A phenylalanine sits on a helix of this bacterial transcriptional regulator, offering its greasy ring to any partner that comes close. Nearby runs a strand whose backbone can pair with another protein's. An 84-residue minibinder was modelled against this surface and changed a few swaps at a time. All structures and binding effects here came from prediction, not from laboratory measurement.

The target: MKAIIEVKRRGSVFNPARKQIAEAGRGRTPDYRLSFESARTLFAELTPARLDLLNTLRGLGPSSVYALAKAAGRNYSNVHTDIARLTELGLVDRNEDDTVEVKFNAVEIRMALEQAA

The starting binder: GSIEEVSRKEFIEIVEELASEEAAEAIEEILEIFGRSKYVFRFFFDPETKELKIVFASSSSSDFRFRIIMAYGDEEEEEEEEEE

In silico complex, binder last:
């Protein structure tokens, strides 16, 4: 499974529900899809520190935010903020036991060449 | 198509030609920001599909893979592959 993160043209907002329905209809687990209006907006949210955190968490498996912060060598409060935002974006899953995890092993950022904004 | 590895300079020039100077500058800014981390970059171009790819290479043993893909207007392969 991978996270597919797309930059979509203004006025042509993403249509992830239709794509996820088609994948499910074939019996495949859908890839996660997320869209941003521009590359600038995308990388304002998906900073190097946050992408590194996803990589670290993927390597740990389900972990507390405390364990993640220590593994990342980062301040707990900042990691907590980053994880909260990544969870809102759907890139981190929070389990019933309050651990967090990354269920995908690949992030593909896809951008159209027609123009960057 | 036959994807080919290119230099960072060639990659940026191709982005400028196929998209815009603004897109090339945005990509350069991203590469500068990520270049301060432990990641190194490999750049690829497929002249048949016009697909551009950046692979973030790391010495980490994680199974995590990170890449940026830029493609021009041909939806045929990418959207149909989403069904898989």
């Amino acid at each position: 499974m991978k996270a597919i993160i797309e930059v979509k043209r203004r006025g042509s907002v993403f249509n992830p529900a239709r794509k996820q329905i088609a994948e499910a209809g074939r019996g495949r687990t859908p890839d996660y899809r997320l869209s941003f209006e521009s590359a600038r907006t995308l990388f304002a949210e998906l900073t190097p520190a946050r992408l590194d955190l996803l990589n670290t968490l993927r390597g740990l498996g389900p972990s507390s935010v405390y364990a993640l912060a220590k593994a990342a060598g980062r301040n707990y409060s900042n990691v907590h903020t980053d994880i909260a935002r990544l969870t809102e974006l759907g890139l981190v899953d929070r389990n019933e036991d309050d651990t967090v995890e990354v269920k995908f092993n690949a992030v593909e950022i896809r951008m159209a060449l027609e123009q960057a904004a | 198509g036959s994807i080919e590895e290119v230099s960072r300079k060639e990659f940026i020039e191709i982005v400028e030609e196929l998209a815009s100077e603004e897109a090339a500058e945005a990509i350069e800014e991203i590469l500068e920001i990520f270049g301060r981390s432990k990641y190194v970059f490999r750049f690829f171009f497929d002249p048949e599909t016009k697909e551009l790819k950046i692979v973030f290479a790391s010495s980490s043993s994680s199974d995590f893979r990170f890449r940026i893909i830029m493609a021009y207007g041909d939806e045929e392969e990418e959207e149909e592959e989403e069904e898989e």

At the outset, the binder's third strand, R65 to A71, paired with the target's backbone from N105 to L113. Its second helix covered the target's F43 (that phenylalanine), P48 and L51, while its loops reached the target's D52, N55 and R58.

The first round combined A23G, Y39L and F64Y and was predicted to destabilize the complex. The binder's F64 had nestled against the target's L54, F104 and V107. Tyrosine lost those contacts, perhaps because its hydroxyl suited the greasy spot poorly. Binder position 39 also lost its hydrogen bond to the target's D52, and the pose shifted.

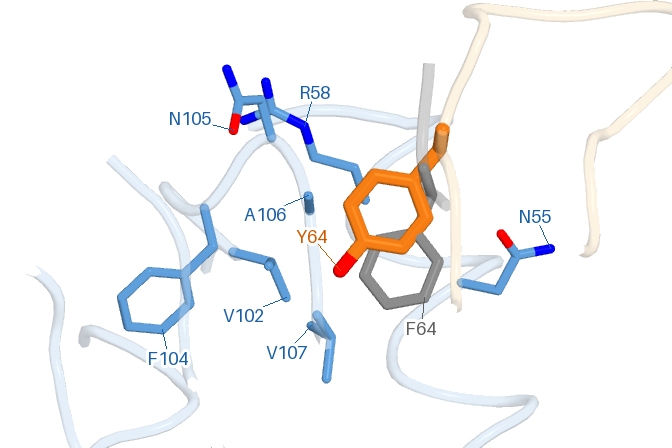
F64Y near the target's N55, R58, F104 and V107, with the old side chain gray, the new one orange and target residues blue. In every panel, a dashed line is a polar contact in that particular model; only those that persist from model to model count as bonds in the text.

A23L, A26V and F66I together were predicted to stabilize the complex. On the binder's helix, L23 reached the target's A117 and V26 met R40 and A117, where the alanines had contributed little. That added coverage may have outweighed the strand's losses, as I66 kept the target's L51 but left V107 and I109. The pose moved, and this design became the current lead.

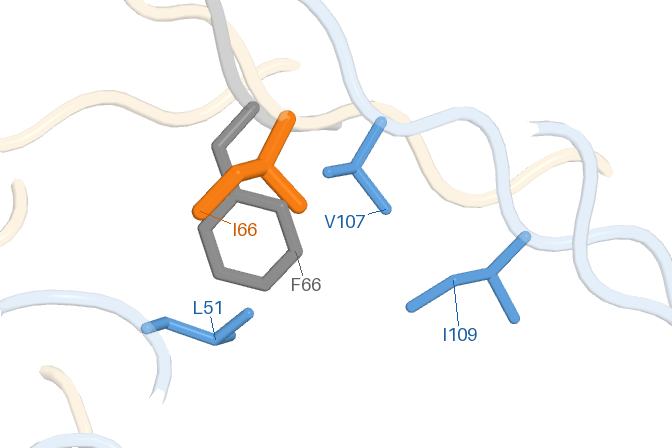
F66I beside the target's L51, V107 and I109.

Pairing S37G with A71V brought a large predicted destabilization. The binder's V71 kept its backbone hydrogen bonds to the target's M111 and L113, and S37 had only grazed the target, so the contacts explain little. Glycine may have loosened the helix, or valine crowded the strand.

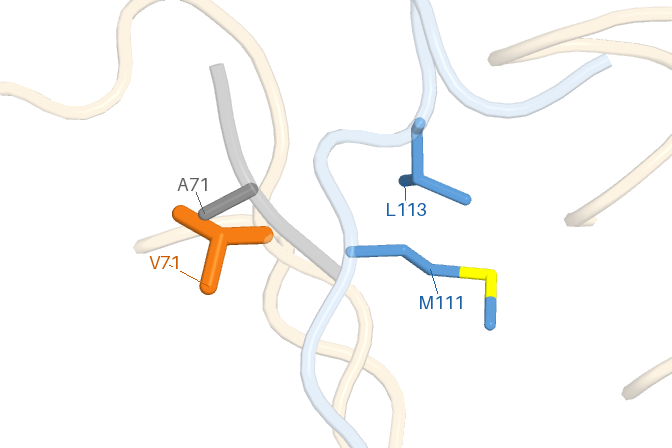
A71V with the target's M111 and L113.

Y39F and E76W left predicted stability essentially unchanged. The binder's F39 traded the hydrogen bond to the target's D52 for packing against P48 and L51, while W76 found the target's R110 and M111. The new contacts brought no net gain, and neither swap was kept.

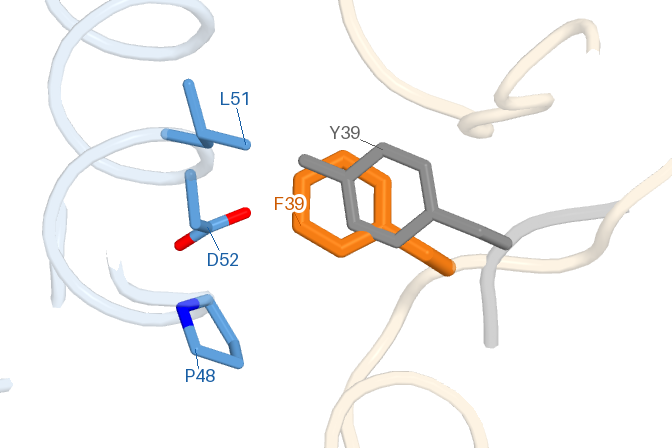
Y39F among the target's P48, L51 and D52.

M70F with A71L was predicted to destabilize the complex severely. Both positions retained their contacts with the target's M111 and L113, but the binder's I68 slipped off M111. Two bulkier neighbors may have disturbed how the strand sat.

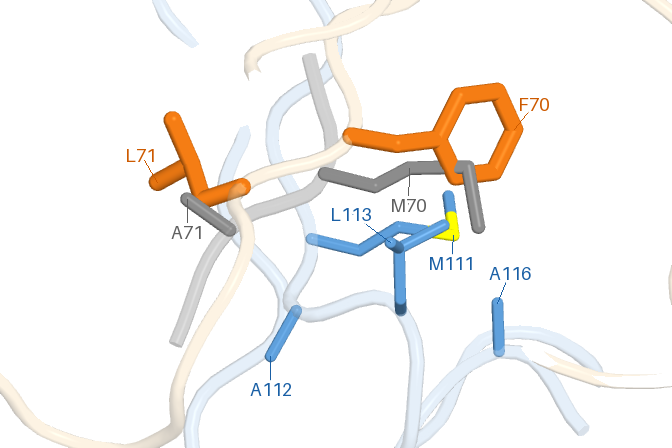
M70F and A71L near the target's M111, A112 and L113.

Next came Y39R and D63K, and the complex was predicted to be less stable. The binder's R39 formed a salt bridge with the target's D52 in place of tyrosine's hydrogen bond and packing. K63, like the aspartate before it, only brushed the target's N105. An exposed salt bridge competes with water and may not have repaid the loss of the ring.

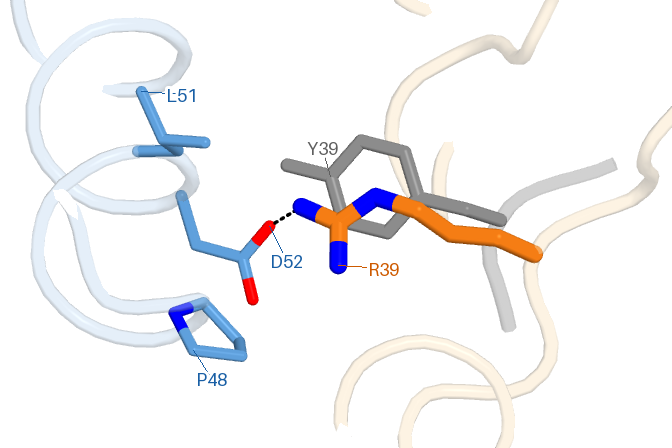
Y39R beside the target's P48, L51 and D52.

F64L and M70I were predicted to stabilize the complex. The binder's L64 stayed against the target's L54, F104 and V107, added A106, and made a backbone hydrogen bond to N55. A smaller hydrophobe plausibly let the loop settle, since the binder's D63 now met the target's R58 and G59. I70 kept methionine's partners, and both swaps joined the current lead.

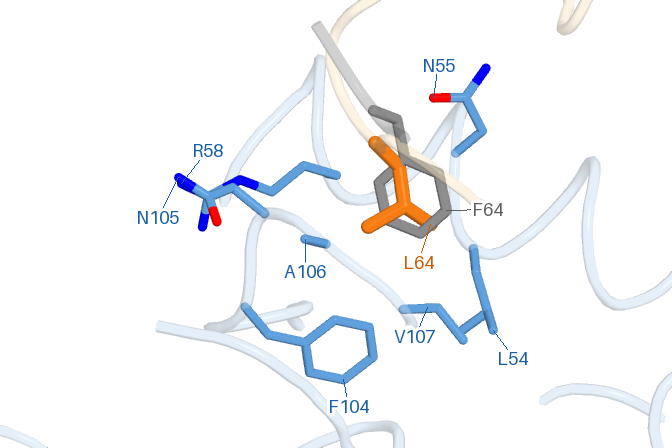
F64L among the target's L54, N55, F104 and V107.

For S20T and D63N, the prediction was a more stable complex. Serine had hardly reached the target, whereas T20 rested on its Q115 and hydrogen bonded to that residue's backbone. The binder's N63 kept the target's R58 and G59 and added hydrogen bonds with N55. An amide can donate as well as accept, which probably suited this spot. Both were carried forward.

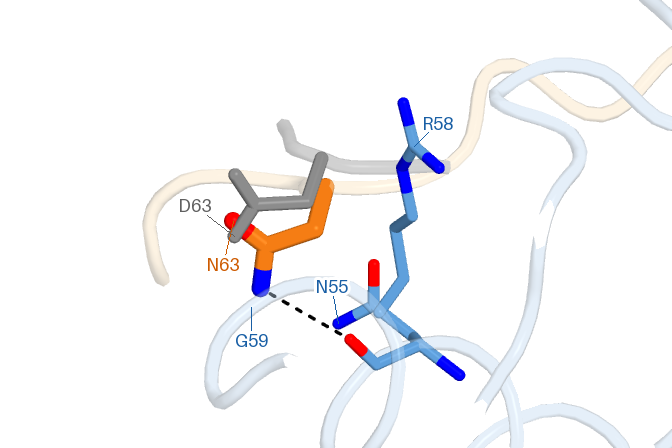
D63N with the target's N55, R58 and G59.

L23I plus N63E was predicted to destabilize the complex. Glutamate held the binder's backbone hydrogen bond to the target's N55 but could not donate to N55's backbone as asparagine had. I23 brushed fewer target residues than leucine, and its branched shape is less at home in a helix.

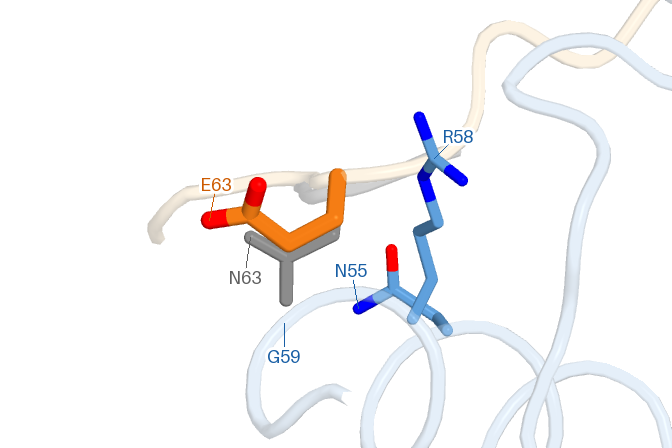
N63E with the target's N55, R58 and G59.

Predicted stability fell sharply with L18V and A71L. The shorter V18 no longer reached the target's L113. The binder's L71 preserved the strand pairing, though G73 lost a hydrogen bond to the target's E114. Enlarging A71 had again accompanied a steep drop, albeit never as a lone swap.

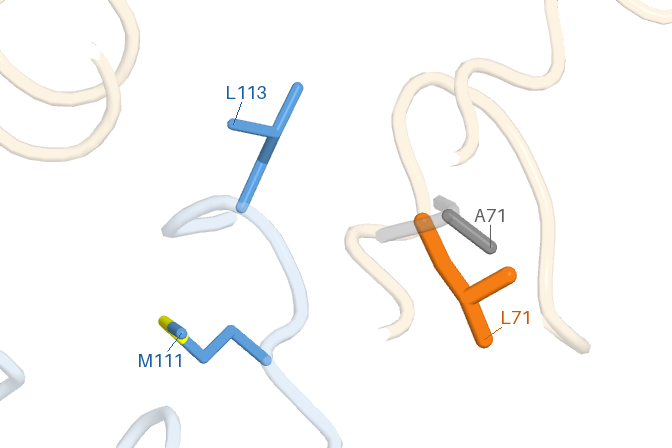
A71L against the target's M111 and L113.

V15L and I30A were predicted to stabilize the complex. Binder position 15 made no lasting target contact either way. A30 still touched the target's F43, and the binder's V26 and I27 now joined it, suggesting that trimming one side chain let the helix close around the ring. This became the current lead.

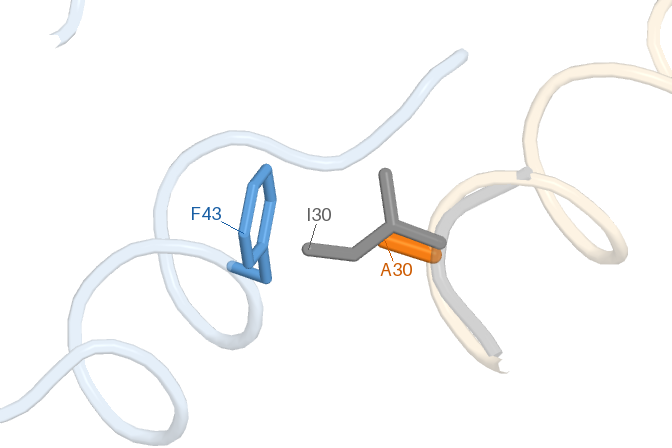
I30A facing the target's F43.

The trio S37I, S61N and A71H was predicted to destabilize the complex. There were new contacts, from the binder's H71 to the target's M111 and A112 and from N61's backbone to the target's N55. But the binder's I37 and Y39 both left the target's P48, and Y39 lost its hydrogen bond to D52, which may have cost more.

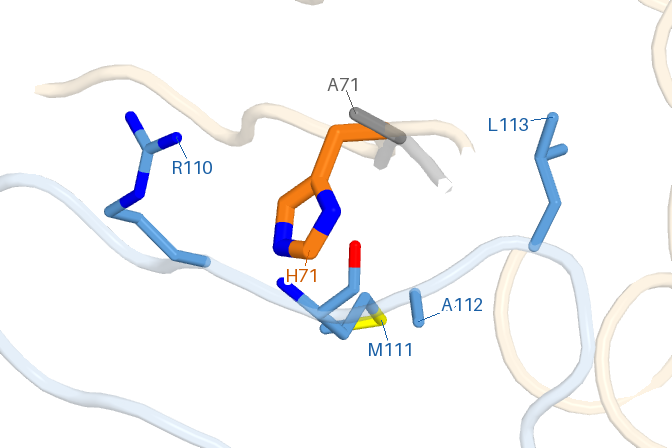
A71H near the target's R110, M111, A112 and L113.

F34I, Y39K and E76Y produced a strong predicted destabilization. The binder's F34 had spanned the target's F43, T47, P48 and L51, while isoleucine reached only P48, probably leaving a gap. K39 gained a salt bridge to the target's D52 but gave up P48, and Y76 forfeited glutamate's salt bridge to the target's R9.

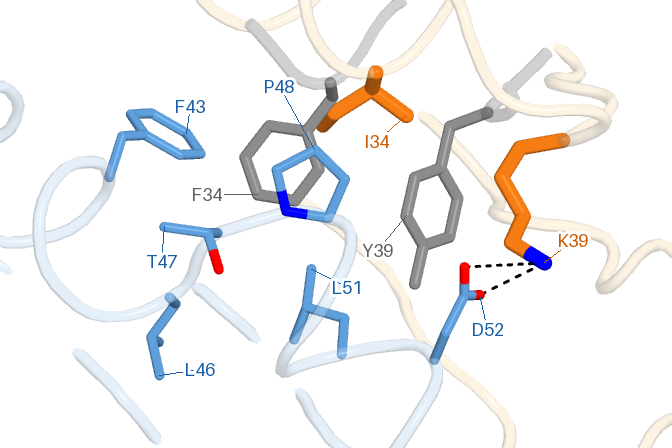
F34I and Y39K beside the target's F43, P48, L51 and D52.

L52R, F56M and E82F were predicted to destabilize the complex greatly, though the model could not place this binder reliably, so its contacts are unknown. The binder's L52 and F56 had only skimmed the target, and E82 had no stable contact. Putting a charge in the second strand may have upset the binder's own fold.

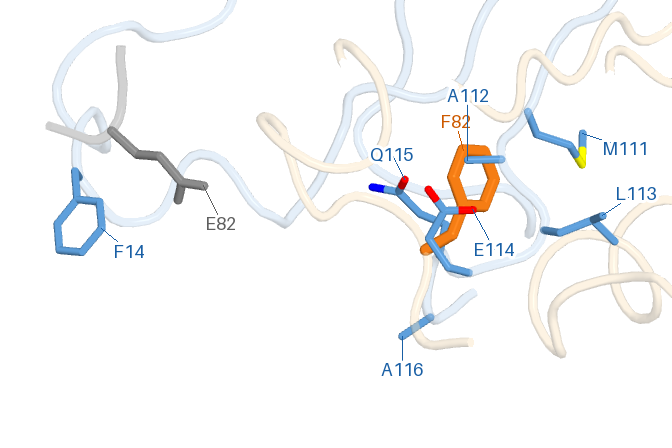
E82F, with the variant laid onto the earlier design's pose, near the target's F14 and M111 to A116.

With S37L and I69A, predicted stability declined. The binder's A69 kept its backbone pairing but lost isoleucine's packing on the target's E108, and alanine is also a poorer strand former. L37 touched the target's P48 as serine had, while the binder's F34 lost the target's T47.

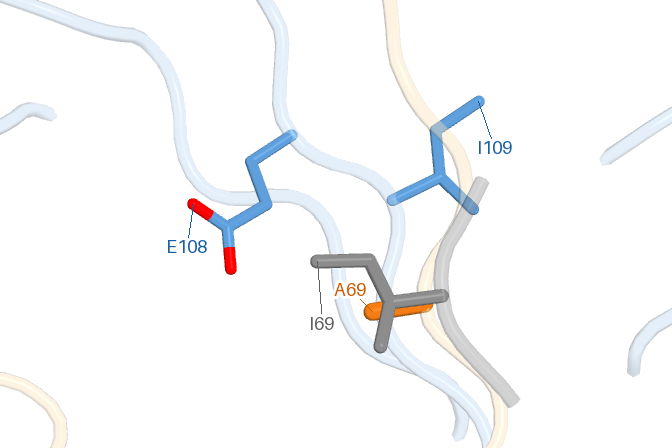
I69A beside the target's E108 and I109.

I66V and Y72L made no real difference to predicted stability. The binder's V66 kept the target's V107 and picked up L51, and L72 lay against the target's L113 just as tyrosine had. Both positions seemed to tolerate a smaller hydrophobe, and the current lead stood.

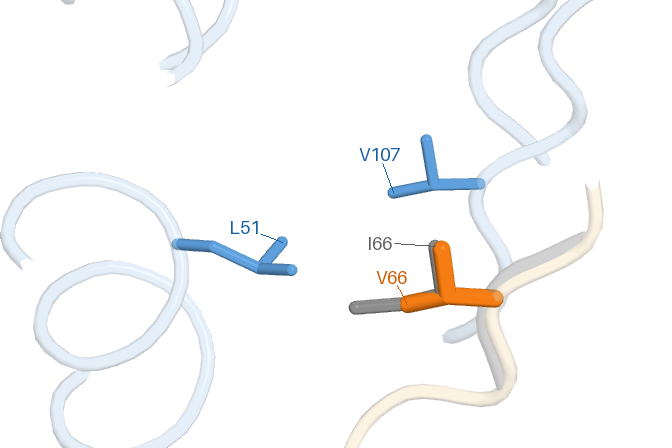
I66V with the target's L51 and V107.

A19V and L23Q were predicted to destabilize the complex markedly. The polar Q23 lost leucine's contact with the target's A117. V19 pressed against the target's L113, but the binder's L18 lost that residue and T20 lost its backbone hydrogen bond to it, as though valine had displaced its neighbors.

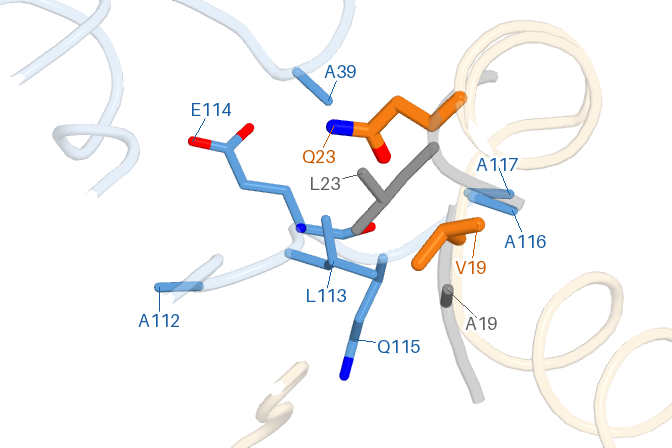
A19V and L23Q near the target's L113, Q115 and A117.

The best design overall carried V15L, S20T, A23L, A26V, I30A, D63N, F64L, F66I and M70I. It was predicted to form a far more stable complex than the starting binder, with a confidently modelled interface.

Its sequence: GSIEEVSRKEFIEILEELATEELAEVIEEALEIFGRSKYVFRFFFDPETKELKIVFASSSSSNLRIRIIIAYGDEEEEEEEEEE

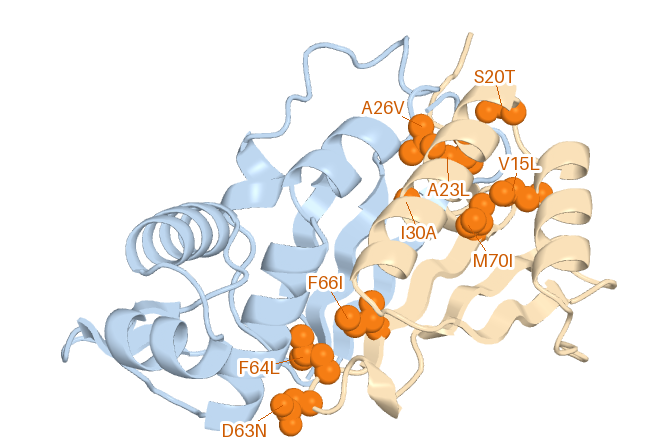
The whole final complex, with the target pale blue, the binder pale orange and the side chains that differ from the start as orange spheres.

For this target, the predictions favor a binder strand, positions 65 to 71, paired with the target's N105 to L113, with isoleucine at 69 and 70 and a small alanine at 71. Around the target's F43 they favor a large ring at binder position 34, alanine at 30 and aliphatic side chains at 26 and 27. The target's tail, from L113 onward, suits leucines at binder positions 18 and 23 and threonine at 20. By the target's N55, asparagine at 63 supplies hydrogen bonds and leucine at 64 covers the adjacent greasy patch, while an aromatic at 39 suits the target's P48 and D52.

The predictions argue against enlarging binder position 71, shrinking 18, 34 or 69, making 23 polar, or trading the ring at 39 for a positive charge. Because the swaps always came in groups, these remain inferences about individual positions.